The target was bacterial holo-[acyl-carrier-protein] synthase.

Target sequence: MIKGIGVDIVEIQRIKEAVEKHGDGFLERVYTAKEINYCKSQKAWRYPELAVRFAAKEAYSKAVGTGITGFARNNRGMHWKAIEVRNNSRGKPQIYLKGKPVPEVQVSLSHCRDFAVAMVVIG

Starting minibinder: GSREAAAPDERRRFSRRLPAEPGVSLELVLFEDPRGRLASIVLYIHEPGKTTELARLREIPADSADEVFDRLVAAMAEVAGVRYQ

A model of the two together, with the target as the first chain:
């Protein structure tokens, strides 16, 4: 039974601009250390990979509903970093929540030239 | 529908509907603005006797809209396919 569905798109250029403007301030607020390490090449950021992870966190938040305080920067302050995307040994993305896998959640990530897309299904 | 669902004069350009579980389907619809400059993509869930708008992605540049839609359809197929496997 589907318990939640979320979808999001993110313009890759906007992620690039946020990194250029805010640097580690943006990156460390939004991404876990593992995600940062995955998205960094020796020369440059892999902006599409940053963008799909941003979209995945948004899609997951939407899938659990707008009233879920754990993901919103509400007055109680749950961080974007609580939602983590990791790739398994076959390269398939999986959602981790506070460091633990969430096996009832399926996520799909993709990008084209200008946009990153994510869809999340719970249940 | 609501007044927001009547966003200005958009027309259906593409749609893709896939089963997600017995009696339930998901549908992505690409709407385009009458001048063809911007698009919206809407996710619906269809249940017996009920259709609900789950998400609406607005202001997608027309130059990207078909490709974004195709990628979203592929994403929907992947997650819905897992549920039926």
């Amino acid at each position: 039974m589907i318990k939640g569905i979320g979808v999001d798109i993110v313009e890759i250029q906007r992620i690039k601009e946020a990194v250029e403007k805010h640097g580690d301030g943006f990156l460390e607020r939004v991404y876990t250390a593992k995600e940062i390490n995955y998205c960094k090449s020796q020369k440059a950021w892999r902006y599409p990979e940053l963008a799909v992870r941003f979209a995945a966190k948004e899609a997951y938040s939407k899938a659990v509903g707008t009233g879920i305080t754990g993901f919103a920067r509400n007055n109680r302050g749950m961080h974007w970093k609580a939602i983590e995307v990791r790739n398994n040994s076959r390269g398939k993305p999986q959602i981790y929540l506070k460091g633990k896998p969430v096996p009832e959640v399926q996520v799909s990530l993709s990008h084209c030239r200008d946009f990153a897309v994510a869809m999340v299904v719970i249940g | 529908g609501s007044r927001e669902a009547a966003a200005p004069d958009e027309r259906r350009r593409f749609s893709r509907r896939l089963p997600a579980e017995p009696g339930v389907s998901l549908e992505l619809v690409l709407f385009e603005d009458p001048r063809g400059r911007l698009a919206s993509i809407v996710l619906y869930i269809h249940e017996p006797g009920k259709t609900t708008e789950l998400a609406r992605l607005r202001e997608i540049p027309a130059d990207s809209a078909d490709e974004v839609f195709d990628r979203l359809v592929a994403a929907m197929a992947e997650v819905a396919g897992v549920r039926y496997q």

All structures and changes in binding described here were computed, and none was measured at the bench.

## Mutant 1: E21K

E21K, applied to the starting design, yielded a looser predicted binder. On the binder's first strand, E21 had rested against target M1 and hydrogen-bonded to the backbone of M1 and I2. With lysine, the complex could not be modelled reliably. Lysine reverses the charge and cannot accept hydrogen bonds, which probably made it a poor partner for this stretch of backbone.

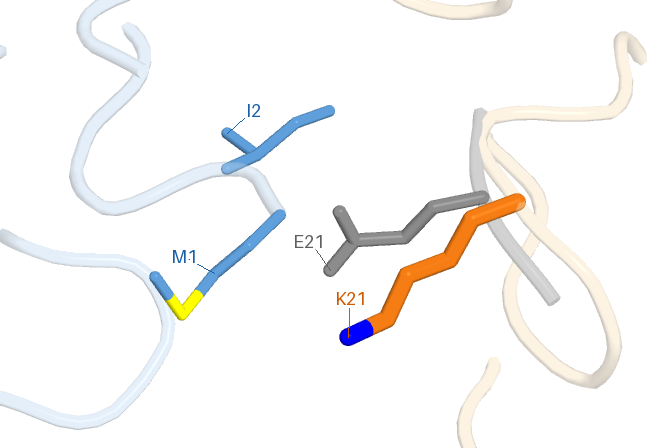
E21K near target M1 and I2, with the old side chain in gray, the new one in orange and target residues in blue. Each close-up shows one of several predicted models, with close polar atoms joined by dashes; the discussion ignores those that don't recur across predictions.

## Mutant 2: L26V

When L26V was introduced, the modelled complex was weaker. L26, on the binder's second strand, had made a hydrophobic contact with target I5, whereas the mutant had no dependable placement on the target. Valine is also nonpolar but one carbon shorter, so it may have lacked the reach. The starting design remained the incumbent.

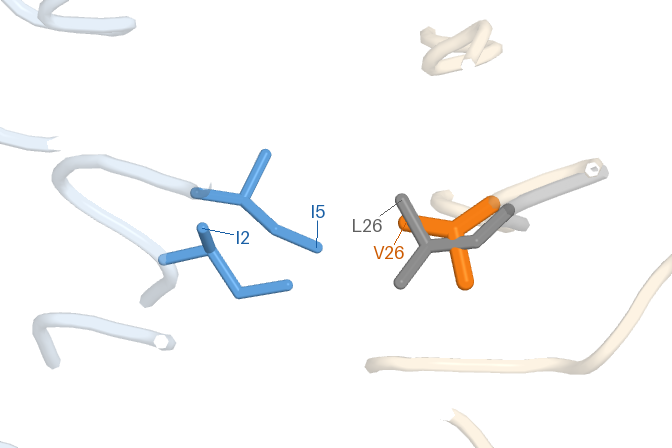
L26V shown with target I2 and I5.

## Mutant 3: V79Y

For V79Y, predicted binding was lower, and the substitution was dropped. V79, on the binder's second helix, had nestled among target strand residues Q106, V107, M119 and V121. The tyrosine mutant's binding geometry was uncertain, but a large ring could plausibly have crowded a site that accommodated a compact valine.

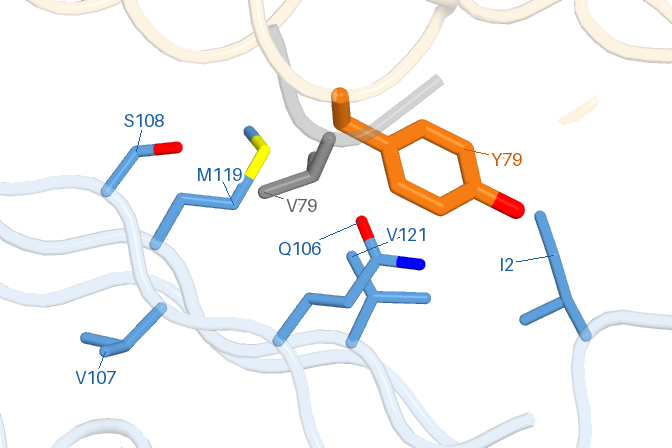
V79Y among target I2, Q106, V107, S108, M119 and V121.

## Mutant 4: L43Y

If I had to sum up the prediction for L43Y in a word, it would be worse. L43, on the binder's third strand, had lain against target I5 and V7. No trustworthy arrangement emerged with tyrosine, whose rigid ring and polar tip may have fitted badly against those two aliphatic side chains. Leucine stayed.

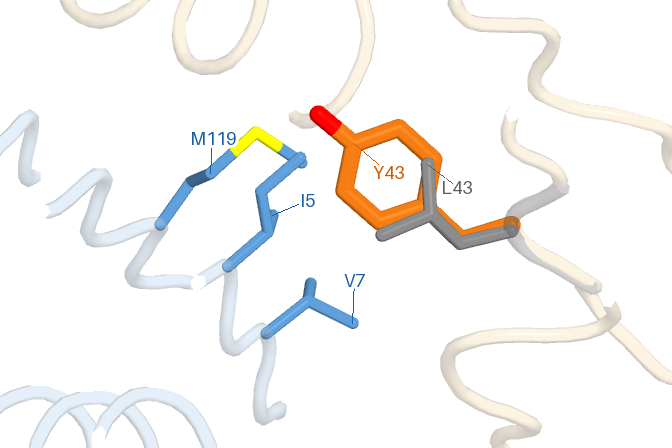
L43Y overlaid on the earlier design's pose, with target I5, V7 and M119.

## Mutant 5: E67Q and L72Q

The computed affinity of the E67Q/L72Q mutant, set against the incumbent, came out behind. On the binder's second helix, E67 had touched target C112, and L72 had covered target I9 and V117. The mutant's contacts could not be established. Putting a polar amide on a hydrophobic patch made L72Q the likelier culprit, but neither substitution was tested alone, and both were discarded.

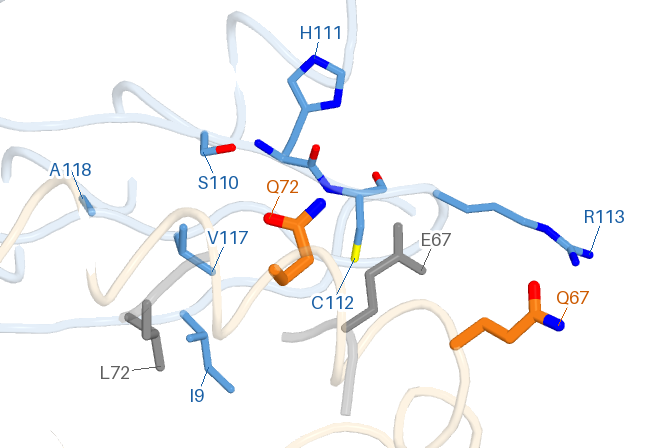
L72Q and E67Q overlaid on the earlier design's pose, with target residues including I9, C112 and V117.

## Mutant 6: M76Q

M76Q yielded a looser binder in the prediction. M76, also on the binder's second helix, had leaned on target M119, and its replacement left the docking in doubt. Glutamine is close to methionine in size, so polarity was the more plausible problem: an amide pays to shed its water, and a methionine partner offers little in return. The starting design still stood.

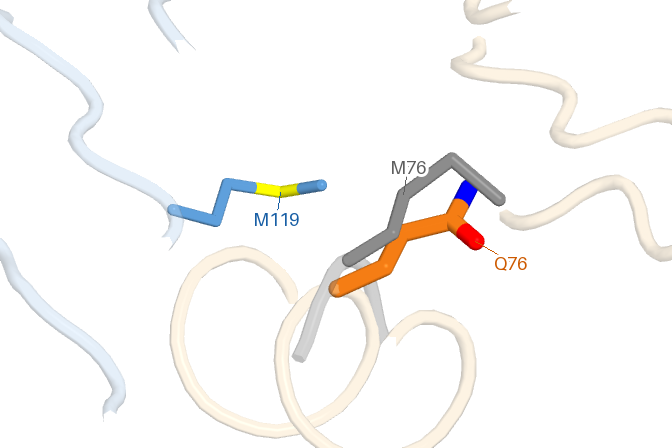
M76Q beside target M119.

## Mutant 7: L54Y

When L54Y was introduced, the modelled complex was tighter. L54, on the binder's fourth strand, had contacted only target I5. Tyrosine kept that contact, extended to target T66 and I68, and formed hydrogen bonds with T66 and the I5 backbone. Binder I45 also came into contact with I5.

The ring's larger surface and polar tip seemed to suit a spot offering both hydrophobic and hydrogen-bonding partners. This mutant became the incumbent.

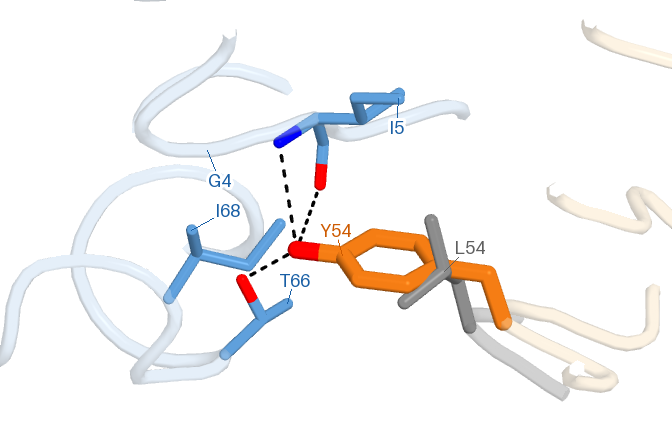
L54Y with target G4, I5, T66 and I68.

## Mutant 8: L57F

For L57F, predicted binding was higher. In the incumbent, L57 on the binder's fourth strand had touched only target V7, while phenylalanine spanned V7, D8 and I9. Elsewhere, binder Y54 lost its hydrogen bond to target T66, binder I60 left target I9, and binder R71 left target V117. Broader coverage of the target strand by a flat ring apparently outweighed those losses, and F57 was carried forward with Y54.

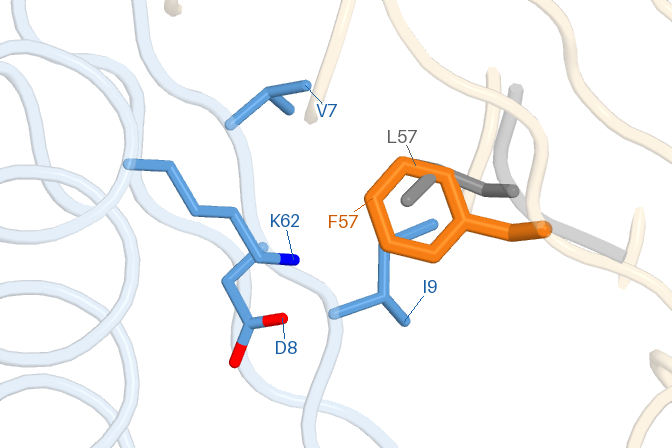
L57F with target V7, D8, I9 and K62.

## Mutant 9: S64A

In a word, the prediction for S64A was better. This position on the binder's second helix contacted target F115 both before and after, so the contacts alone did not explain the gain. Alanine favors helices more than serine does and presents a nonpolar face to an aromatic ring, and either property might have helped. A64 joined the incumbent.

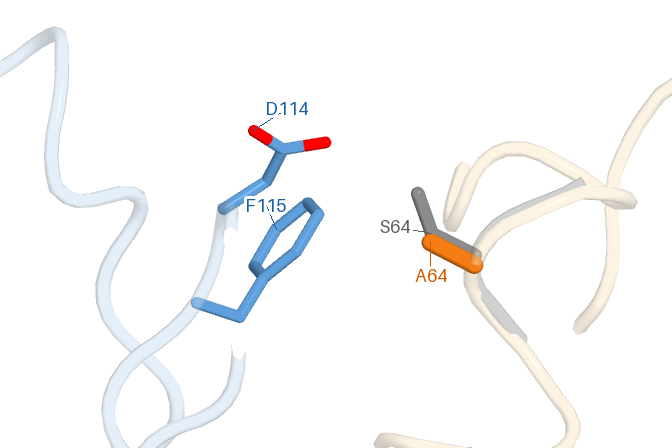
S64A beside target D114 and F115.

## Mutant 10: E21H

The computed affinity of the E21H mutant came out far behind the incumbent's. Histidine still touched target M1 and I2 but made neither of glutamate's hydrogen bonds to their backbone. Binder R83 also lost its hydrogen bond to the M1 backbone and its contact with I2, although binder Y54 picked up a contact with target T66.

Together with the lysine result, this suggested that the target's first residues called for the hydrogen bonding a carboxylate supplied, beyond simple contact. E21 was retained.

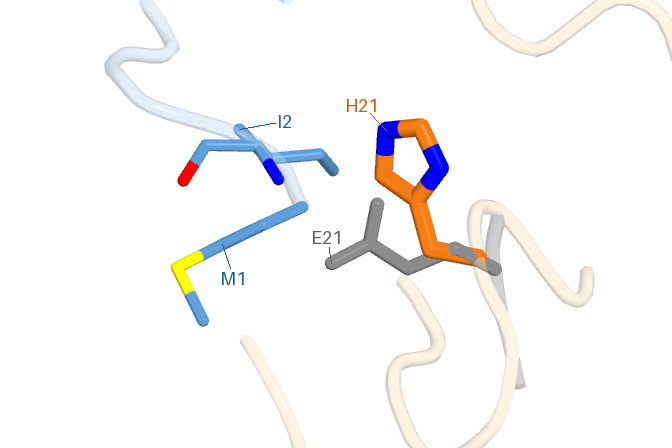
E21H next to target M1 and I2.

## Mutant 11: E21H and F57L

E21H and F57L, applied together to the incumbent, yielded a far looser predicted binder. They replaced the glutamate that bonded to the backbone of target M1 and I2, along with the ring lying across target V7, D8 and I9. No credible complex was obtained. E21H had already been very costly alone, so the share due to restoring leucine was unclear. Neither was kept.

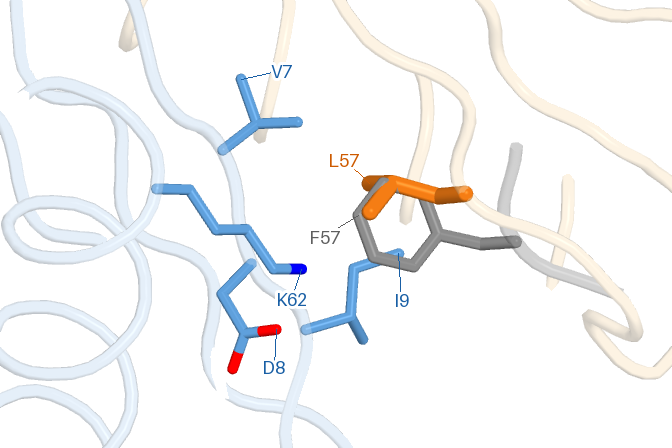
F57L with target V7, D8, I9 and K62.

## Mutant 12: E78D and A80L

When E78D and A80L were introduced on the binder's second helix, the modelled complex was tighter. The shorter aspartate preserved glutamate's contact and hydrogen bond with target S108. A80 had had no consistent partner on the target, and leucine only grazed I2. Meanwhile, binder R71 regained a hydrogen bond to target S110, while binder R83 lost its contact with target I2 and its bonds to the backbone of target M1 and G123.

These mixed shifts gave no clear reason for the improvement, and neither substitution could be credited separately. Both entered the incumbent.

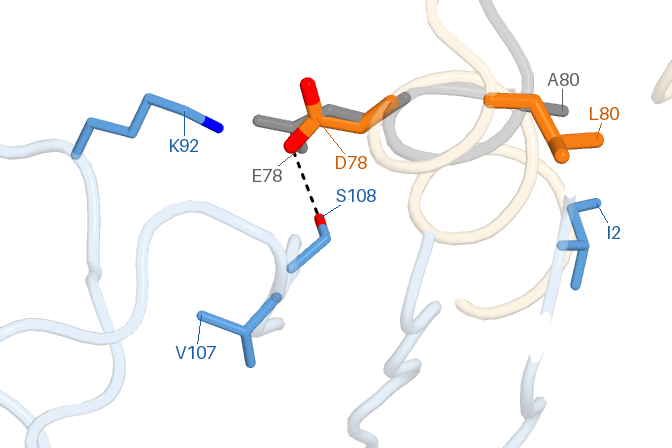
E78D and A80L with target I2, K92, V107 and S108.

## Mutant 13: Y54F

For Y54F, predicted binding was lower, so tyrosine stayed. By this stage, the only steady contact of binder Y54 was with target I5, and phenylalanine made it too. The contacts therefore left the drop unexplained. Since the substitution removed only the hydroxyl, that group apparently still mattered, perhaps through fleeting polar interactions or a better tolerance of water.

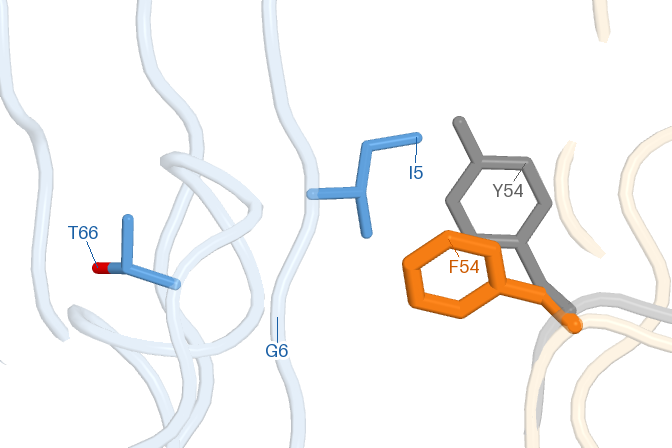
Y54F with target I5, G6 and T66.

## Mutant 14: V68I

My one-word summary of the prediction for V68I would be neutral. From the binder's second helix, valine and isoleucine each contacted target I9 and F115. The site seemed to have room for one more carbon, but that carbon found no new partner. The incumbent kept V68.

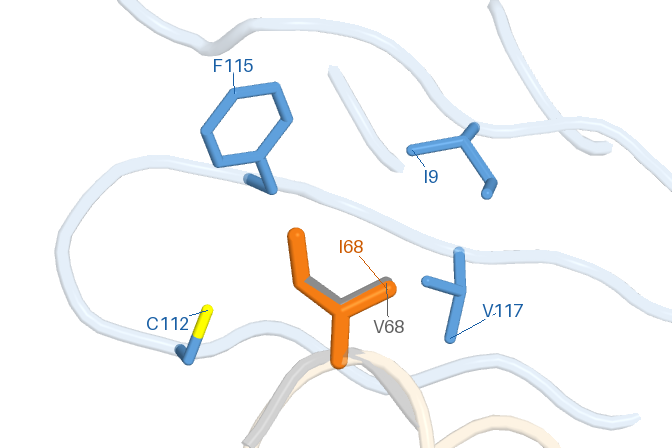
V68I among target I9, C112, F115 and V117.

## Mutant 15: E21P

The expected affinity of the E21P mutant came out far behind, and the incumbent was unchanged. Binder E21 had been touching target M1 and I2 and hydrogen-bonding to the I2 backbone. With proline, the position of the binder could not be pinned down. Proline lacks a polar side chain, and its constrained backbone may also have distorted the binder's first strand.

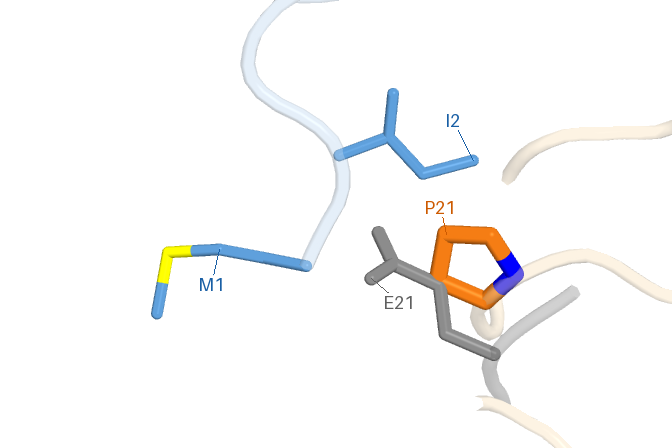
E21P near target M1 and I2.

## Mutant 16: R71Q

R71Q yielded a binder predicted to be about equivalent to the incumbent. On the binder's second helix, arginine had contacted and hydrogen-bonded to target S110. Glutamine did both and also touched target H111. The positive charge thus looked dispensable when another polar group could serve S110, but with no clear gain, R71 was left in place.

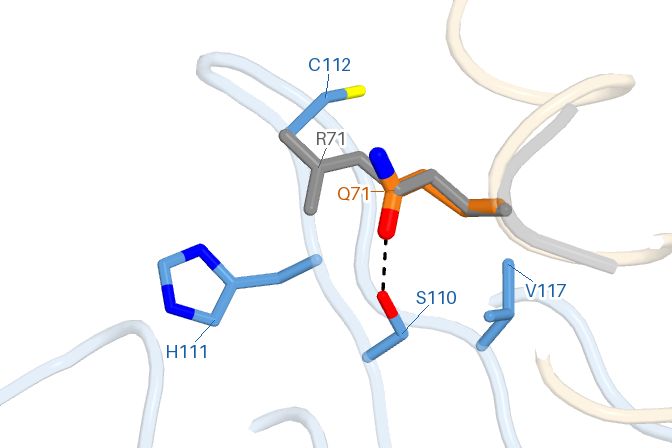
R71Q with target S110, H111, C112 and V117.

## Mutant 17: V79F

When V79F was introduced, the modelled complex was much weaker. Binder V79 had contacted target Q106, V107, S108, M119 and V121. Despite its greater size, phenylalanine kept only Q106 and V121, and neighboring binder D78 stopped nestling against target S108. Tyrosine had also done worse here, so ring bulk was the likely common problem, perhaps propping the helix away from the target's strands. Valine was retained.

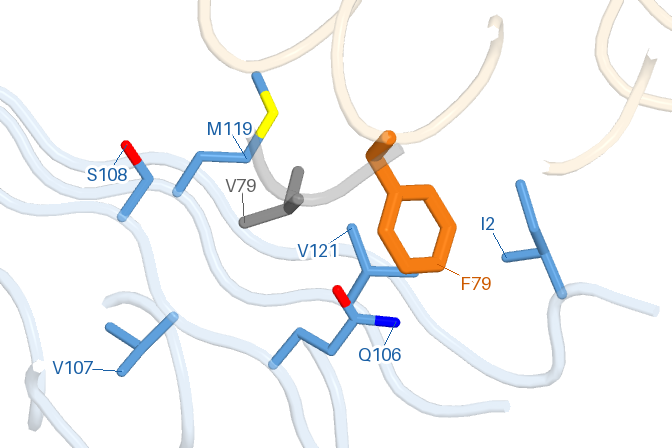
V79F among target I2, Q106, V107, S108, M119 and V121.

## The best design and what the predictions favored

The best design was mutant 12, which carried L54Y, L57F, S64A, E78D and A80L. It was predicted to bind far better than the starting design, with a confidently modelled interface.

Final sequence: GSREAAAPDERRRFSRRLPAEPGVSLELVLFEDPRGRLASIVLYIHEPGKTTEYARFREIPADAADEVFDRLVAAMADVLGVRYQ

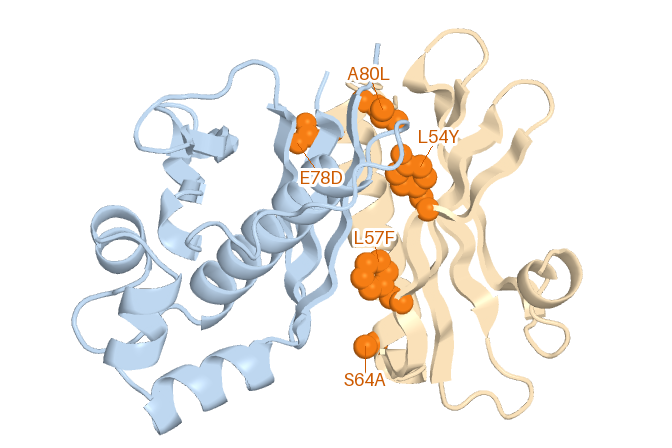
The whole final complex, with the target in pale blue, the binder in pale orange and the side chains that differ from the start as orange spheres.

The predictions favored hydrophobic coverage of the target strand running from I5 to I9. Binder L26, I45 and Y54 gathered around target I5, and binder F57 covered target V7 through I9. Rings helped at binder positions 54 and 57, with tyrosine preferred at 54.

Along the binder's second helix, they favored nonpolar side chains of modest size: alanine at 64 against target F115, valine or isoleucine at 68 against I9 and F115, methionine at 76 against M119, and a compact valine at 79 among Q106, V107, S108, M119 and V121. Binder L72 covered target I9 and V117, though it was never varied alone.

Polar groups were favored where the target offered hydrogen bonds. Glutamate at binder position 21, bonding to the backbone of target I2, beat every replacement tried. Arginine or glutamine at 71 served target S110, and either acidic residue at 78 reached target S108.

The changes to avoid, by these predictions, were replacing binder E21, shortening L26, putting a ring at 43 or 79, and placing glutamine on the hydrophobic face at 76 and possibly at 72.